Q: What is the target, and where does the binder sit?

A: It is a nucleoside phosphorylase domain-containing protein from the Bacteroidota/Chlorobiota group. The site is mostly loops, several bearing prolines, bordered by strands and helices. Every structure and outcome here comes from computation, with nothing measured in an experiment.

Q: Here is the target: MKAVIFATLEEAEPFVQSYKRGRFAGVAEGEAVRDDDYLVTVTGMGKIKGALRTERLLRQFRPSEILHVGTCVTLVESLKVGELFAPSQVFEGDRIELSAPTYPRMPLKNPFEEYATGTLVTQDHSVTGASELTYWQRIAEASDMTGYAVAYVAATHGVPCTIVKVVSGRMGAEDPNLRKTLSDSHARLNRFLTDHLG

And the starting 76-residue minibinder: GTELFDPLRRFFFYWPPDYRRHMAEQYLKILERRLGITDVTVDEILEAFDTGERSRIFRALARVTVGDEMFDAYER

This is the structural model for those sequences.
């Protein structure tokens, strides 16, 4: 049984409505639903909710692997809005490390060699300053708010973790059509899931 | 010195034993993609973590784990 972990209900909505004629429809944040093939949950935004609900899921159901999906923002020019991003590593960016080395990057299972790859940085807040973007773009390609939490909990349970994100924005840039961009991103995510999960 | 190696060993000590090989497989892919290293095996990666010797392989693992900026700071 494979786990599919979303961060938000909005990201999950197209999939839960379309998969097997709404088999997973009505799932709430923090709940888990399953059939013989898949276990689906929505963690909520941020590292605390991500870790809490991933831990709960793994203790209760013991899936053989995790696919964590959602959206991210790009930090680099080579990764465009609308593209899929399958990171090979993830770390948390908003942690002050008190010993050396300070930022252990968790390796990820990445079976999707056809998509853009690189390093994902997870933070509980958006980067807003130009100097912050200059720093982050040197050490990561994209940013999100849940990836490290899911991957860390998966690693402590010995469960392989794959992350796939759709780029829904560019850090530090305003998007006058944000609602449409997010809707298109969620549709792109569902197309990925339909192609790979059935 | 050895200041970088000990934190990396501790990082792996929290992984379940069977998972350590899976993570070494992921590191193998990262070493090739990030550093162009293609002449190592999963068993050599596992050995580098177990012995903690300051080898070419262990230094490459450290670099991709902590990133270039932090690795360069500790090598100085």
């Amino acid at each position: 049984m494979k786990a599919v972990i979303f961060a938000t209900l909005e990201e999950a909505e197209p999939f839960v409505q379309s998969y097997k004629r709404g088999r997973f429809a009505g799932v709430a944040e923090g709940e888990a639903v399953r059939d013989d093939d898949y276990l689906v949950t929505v963690t909520g935004m941020g590292k605390i909710k991500g870790a809490l609900r991933t831990e709960r899921l793994l203790r209760q159901f013991r899936p053989s692997e995790i696919l964590h999906v959602g959206t991210c923002v790009t930090l680099v020019e080579s990764l465009k809005v609308g593209e899929l991003f399958a990171p090979s590593q993830v770390f948390e960016g908003d942690r002050i490390e008190l010993s050396a080395p300070t930022y252990p990057r968790m390796p990820l299972k990445n079976p999707f060699e056809e998509y853009a790859t690189g390093t994902l940085v997870t933070q509980d807040h958006s980067v807003t300053g130009a100097s912050e973007l200059t720093y982050w773009q040197r050490i990561a390609e994209a940013s999100d708010m849940t990836g490290y939490a899911v991957a860390y909990v998966a690693a402590t349970h010995g469960v392989p973790c794959t992350i796939v994100k759709v780029v829904s924005g560019r850090m530090g840039a305003e998007d006058p059509n944000l609602r449409k961009t997010l809707s298109d991103s969620h549709a792109r995510l569902n197309r990925f899931l339909t192609d790979h999960l059935g | 010195g050895t200041e970088l190696f000990d934190p990396l060993r501790r990082f792996f000590f929290y992984w379940p034993p069977d998972y350590r090989r899976h993570m070494a497989e992921q590191y193998l892919k990262i070493l090739e993609r990030r550093l162009g290293i293609t002449d190592v095996t999963v068993d050599e990666i596992l050995e580098a973590f177990d012995t903690g010797e300051r080898s070419r392989i262990f230094r490459a693992l450290a670099r991709v784990t902590v990133g270039d900026e932090m690795f360069d700071a500790y090598e100085r």

Call the best design so far the baseline. What do the binder swaps Y27->M and I30->Y do?

A: Both positions lie in helix 2 against target P107, and I30 also meets target Q89. The predicted effect is strongly negative. No reliable pose emerges, so neither swap can be singled out.

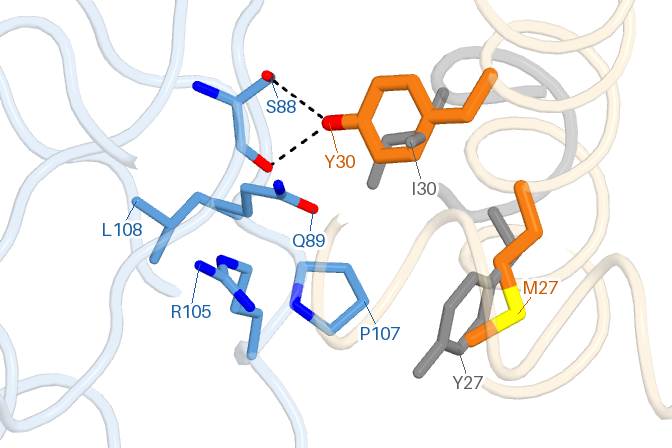
Y27->M and I30->Y near target Q89 and P107, with old side chains gray, new ones orange and target residues blue. Here and below, any dashes link polar atoms that lie close in one sampled model; the description keeps to bonds found in a majority of the models.

Q: What about L4->M with V64->M?

A: L4 in helix 1 rests on target P101, while the backbone of V64 in helix 4 hydrogen-bonds to target Q89. This mutant is predicted to bind far worse. Its placement is uncertain, leaving no contacts to explain why.

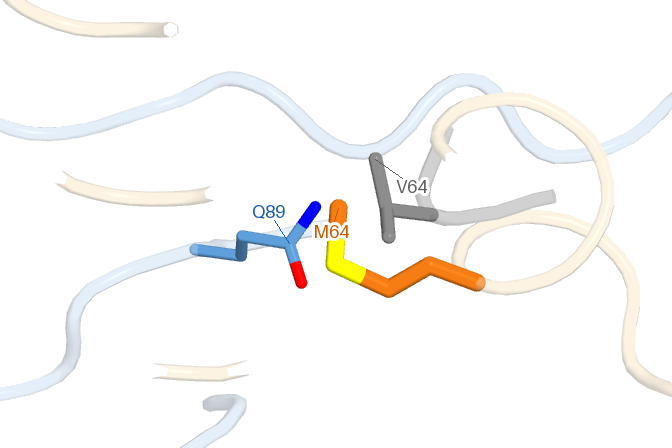
V64->M beside target Q89, overlaid on the baseline pose.

Q: And Y19->R with R34->N?

A: In helix 2, Y19 covers target A155, G158, V159 and P160, and R34 hydrogen-bonds to target Q89. Predicted affinity decreases sharply, with no dependable pose. Arginine may suit that nonpolar patch poorly, or asparagine may fall short of Q89.

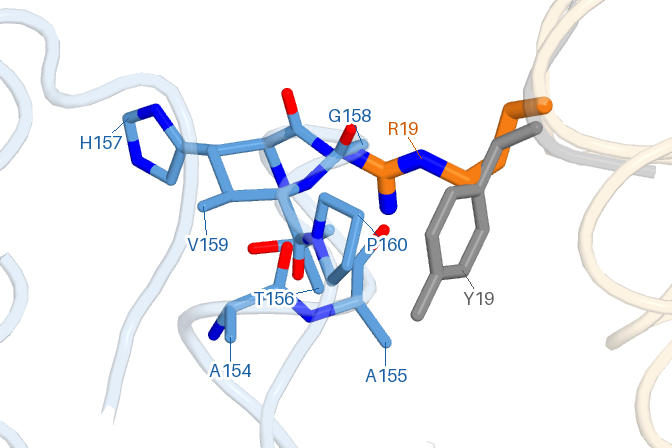
Y19->R near target A155, G158, V159 and P160, overlaid on the baseline pose.

Q: How do Y27->E and Y74->R fare?

A: Y27 lies on target P107, and Y74, in helix 5, on target P101. The mutant is predicted to bind much worse and cannot be placed reliably. Aromatic rings stack well on proline, so charged replacements plausibly lose useful packing.

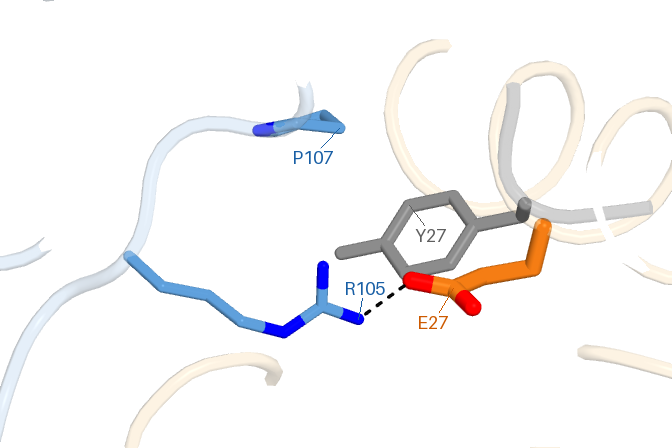
Y27->E beside target R105 and P107.

Q: What if I30->Y is paired with W15->R?

A: W15, in the loop after helix 1, only grazes target P107 and A155; I30 contacts target Q89 and P107. There is a large decrease in predicted affinity, and the pose is unresolved. The recurring I30->Y is a suspect, though the new charge could also matter.

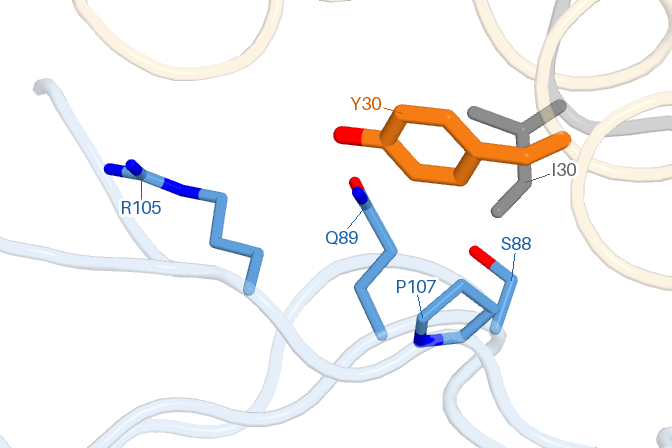
I30->Y near target S88, Q89 and P107, overlaid on the baseline pose.

Q: What about W15->F with F58->L?

A: W15 has only those glancing contacts, and F58 in helix 4 has no lasting contact with the target. The predicted effect is strongly positive, and this mutant replaces the start as the baseline. F15 nestles against target M106, Y152, A155 and T156, while L58 stays off the interface. Binder P16 shifts from target G158 to T156, and binder I30 adds target S88. The smaller ring probably fits where tryptophan cannot, although L58 could contribute through the binder's fold.

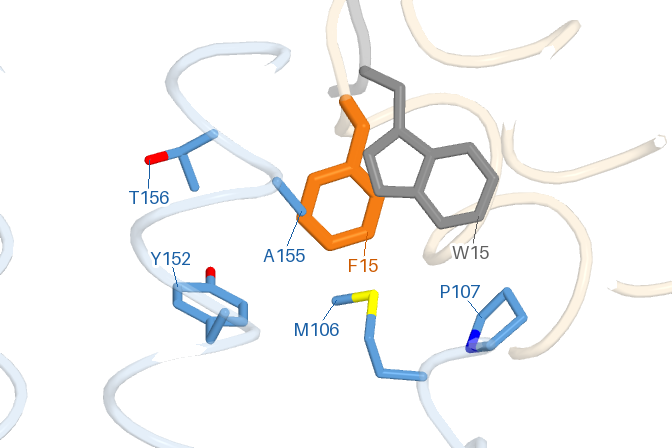
W15->F among target M106, Y152, A155 and T156.

Q: And F15->Q with Y19->K?

A: These rings cover adjoining patches that share target A155. Predicted affinity decreases greatly, and no trustworthy pose remains. Flexible polar side chains are probably poor substitutes on this largely nonpolar surface.

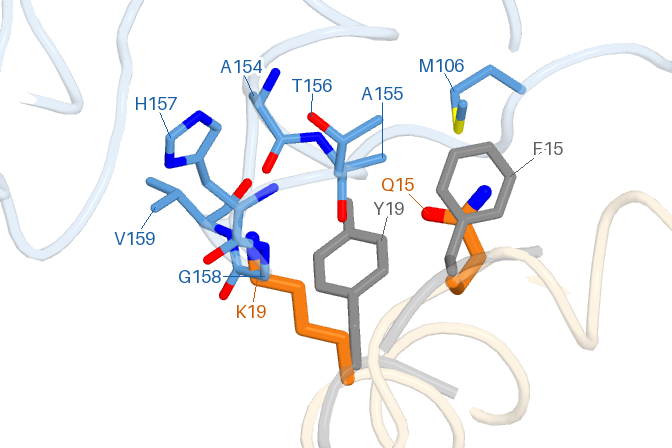
F15->Q and Y19->K near target M106, A155 and V159, overlaid on the baseline pose.

Q: What happens with P7->D and P16->V?

A: P7 in helix 1 brushes target P101 and P104, and the loop residue P16 sits on target T156. The mutant is predicted to bind far worse. D7 finds no steady partner and V16 merely skims target G158. Binder Y19 loses target P160, and binder H22 loses target K109. Proline 16 may hold the loop in a shape that positions helix 2, but the aspartate may share the blame.

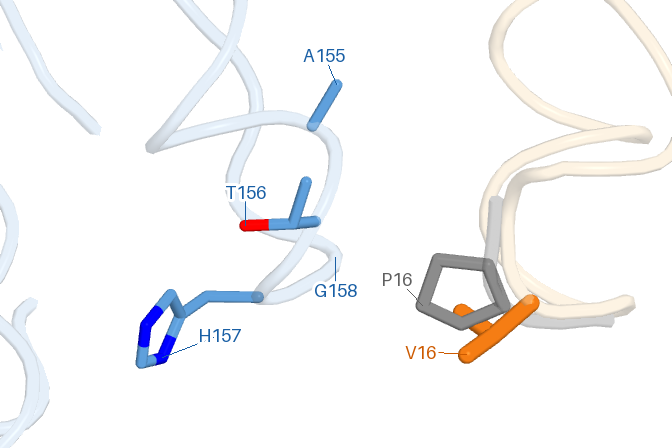
P16->V beside target T156 and G158.

Q: How about P7->H with Y14->Q?

A: Both are in helix 1 and make only faint contact, P7 with target P101 and P104, Y14 with target Y152 and T156. Predicted affinity increases, so both swaps join the baseline. H7 lies against target P104, and Q14 both touches and hydrogen-bonds to target Y152. Binder F11 gains target Y103 and binder T65 gains target P104, though binder Y19 loses target P160. Either swap may help by firming up a marginal contact.

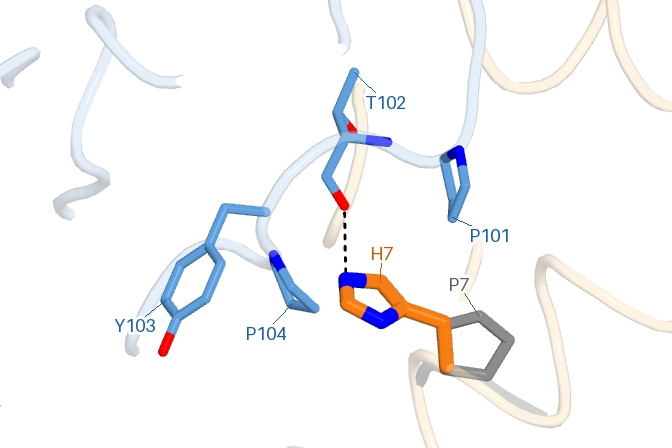
P7->H near target P101 and P104.

Q: What do F15->N and E69->K do?

A: F15 occupies the patch around target M106 and Y152, and E69 in helix 5 forms a salt bridge with target R138. The predicted effect is heavily negative, with no settled pose. Losing the ring's packing and putting a positive charge near arginine are both plausible causes.

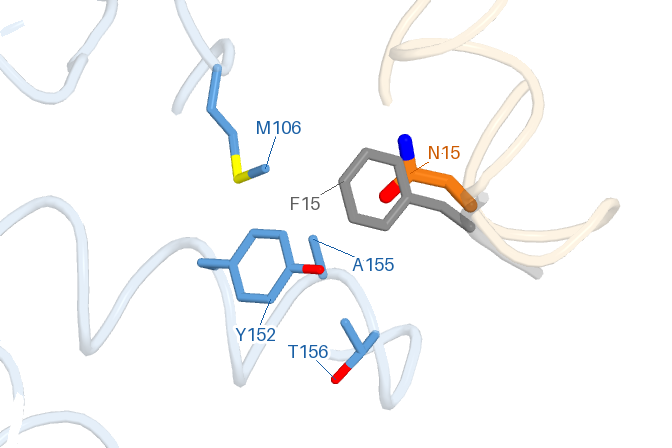
F15->N among target M106, Y152, A155 and T156.

Q: And Y19->W with I30->Y?

A: Y19 now contacts target A155, G158 and V159, while I30 contacts target S88, Q89 and P107. This mutant is predicted to bind much worse. W19 keeps its patch and adds target P160, but Y30 retains only Q89. Binder F11, H22 and Q26 lose contacts, despite new hydrogen bonds from binder Y27 and T65 to target R105. The larger rings may displace helix 2. Every mutant carrying I30->Y fares badly, though it never appears alone.

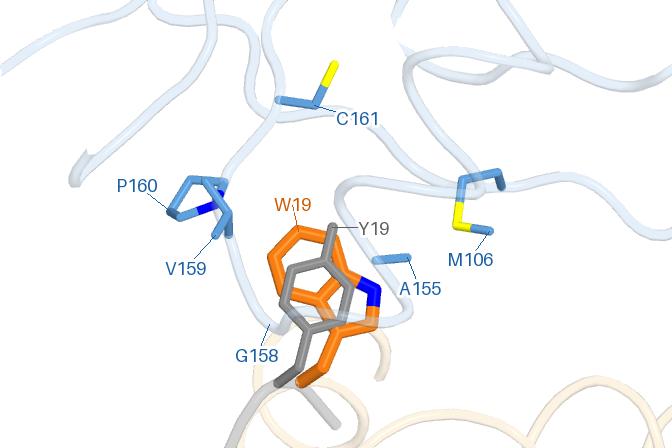
Y19->W near target A155, G158, V159 and P160.

Q: What about F11->Y with G67->W?

A: F11 in helix 1 spans target Y103 through M106, and G67, in the loop after helix 4, grazes target R105. Predicted affinity decreases. Y11 hydrogen-bonds to target Y148 but keeps only P104 of its former partners, and W67 makes no lasting contact. Binder H7 gains target T102, while binder T65 loses target P104. The hydroxyl may pull the ring from its seat, or the loop may need glycine's flexibility.

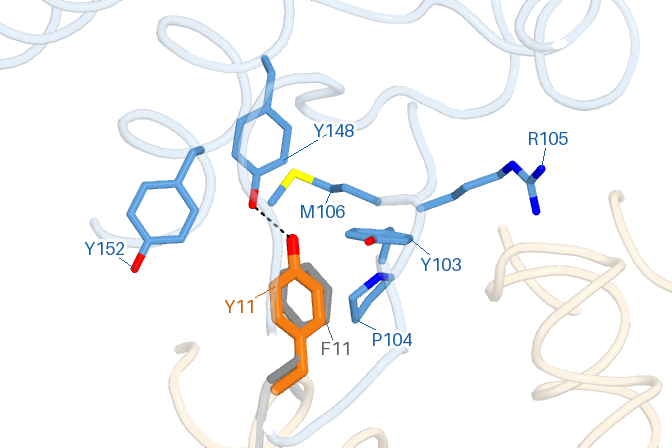
F11->Y near target P104, M106 and Y148.

Q: How do Q26->K and T65->Y fare?

A: Q26 in helix 2 lies along target P107, L108 and K109. T65 in helix 4 touches target P104 and pairs backbone to backbone with target R105. The predicted effect is strongly negative, and the binder's position is uncertain. Lysine may repel K109, or tyrosine may crowd the backbone pairing.

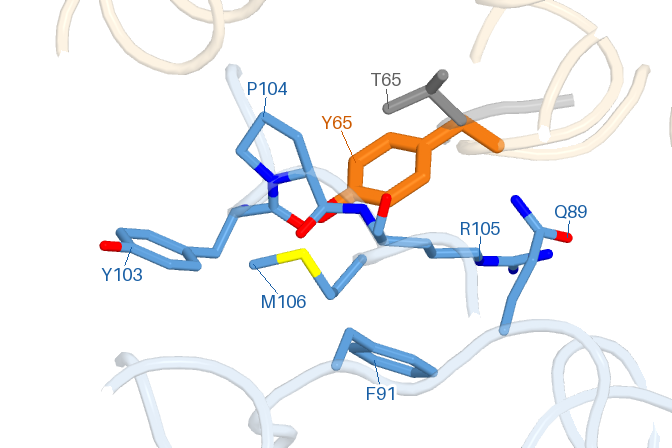
T65->Y near target P104 and R105, overlaid on the baseline pose.

Q: What happens with V66->F and Y74->A?

A: V66 in helix 4 only skims target T102 and R105, and Y74 rests on target P101. The mutant is predicted to bind better and becomes the baseline. F66 covers target P101 and P104, and its backbone hydrogen-bonds to target R105, while A74 makes no steady contact. Binder Y19 regains target P160; binder F11 and Q26 lose target Y103 and P107, respectively. The new ring probably takes over at P101, making the tyrosine dispensable.

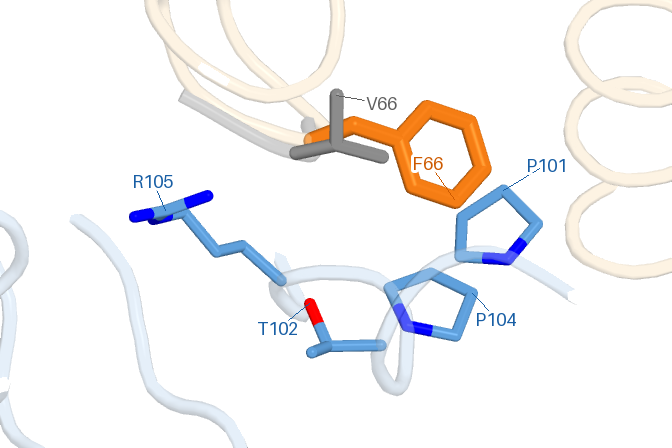
V66->F near target P101, P104 and R105.

Q: And V64->Y with M70->D?

A: V64 hydrogen-bonds through its backbone to target Q89, and M70 in helix 5 touches target P101. Predicted affinity decreases steeply. Y64 hydrogen-bonds to target S88 and D70 to target T102, and binder R33 gains a salt bridge with target E113. However, binder I30 loses target Q89 and P107, and binder Y19 loses target P160. The added polar contacts apparently cannot repay the lost packing.

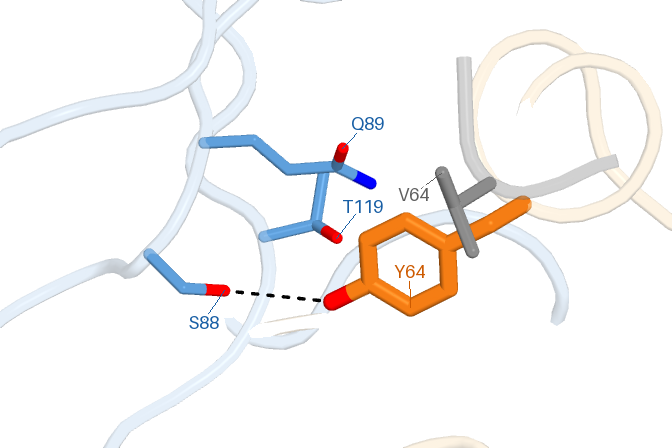
V64->Y beside target S88, Q89 and T119.

Q: Which design is best overall?

A: The one carrying P7->H, Y14->Q, W15->F, F58->L, V66->F and Y74->A. It is predicted to bind far better than the start, with a confidently modelled interface.

Its sequence is: GTELFDHLRRFFFQFPPDYRRHMAEQYLKILERRLGITDVTVDEILEAFDTGERSRILRALARVTFGDEMFDAAER

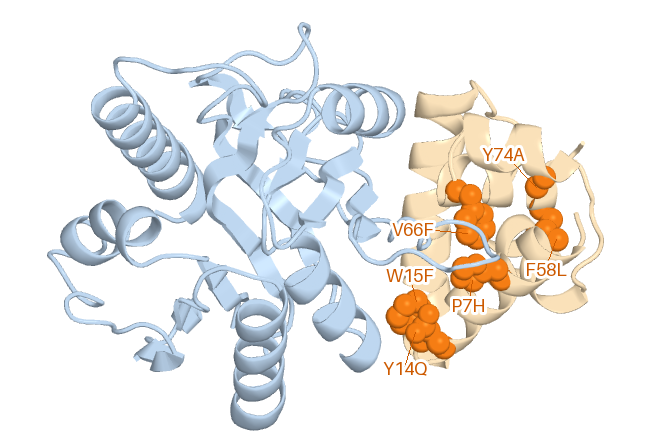
The whole final complex, with the target pale blue, the binder pale orange and side chains differing from the start as orange spheres.

Q: So what does this target want from a binder?

A: The predictions favor closely fitting rings on its prolines and nonpolar patches. That means binder F15 against target M106, Y152, A155 and T156, binder Y19 over target A155 and G158 to P160, and binder H7, F11 and F66 around target P104. Binder M23, Y27 and I30 supply hydrophobic cover for target P107, and binder P16 rests on target T156.

Polar anchors accompany that packing: binder Q14 to target Y152, binder E69 to target R138, binder R34 and the V64 backbone to target Q89, and the binder backbone at 65 and 66 to target R105.

The predictions disfavor polar or charged replacements for the rings at 15, 19 and 27, tryptophan at 15, extra bulk at 30, 64 and 65, and hydrogen bonds gained at the cost of packing. Because the swaps all come in pairs, each preference at a single position remains an inference.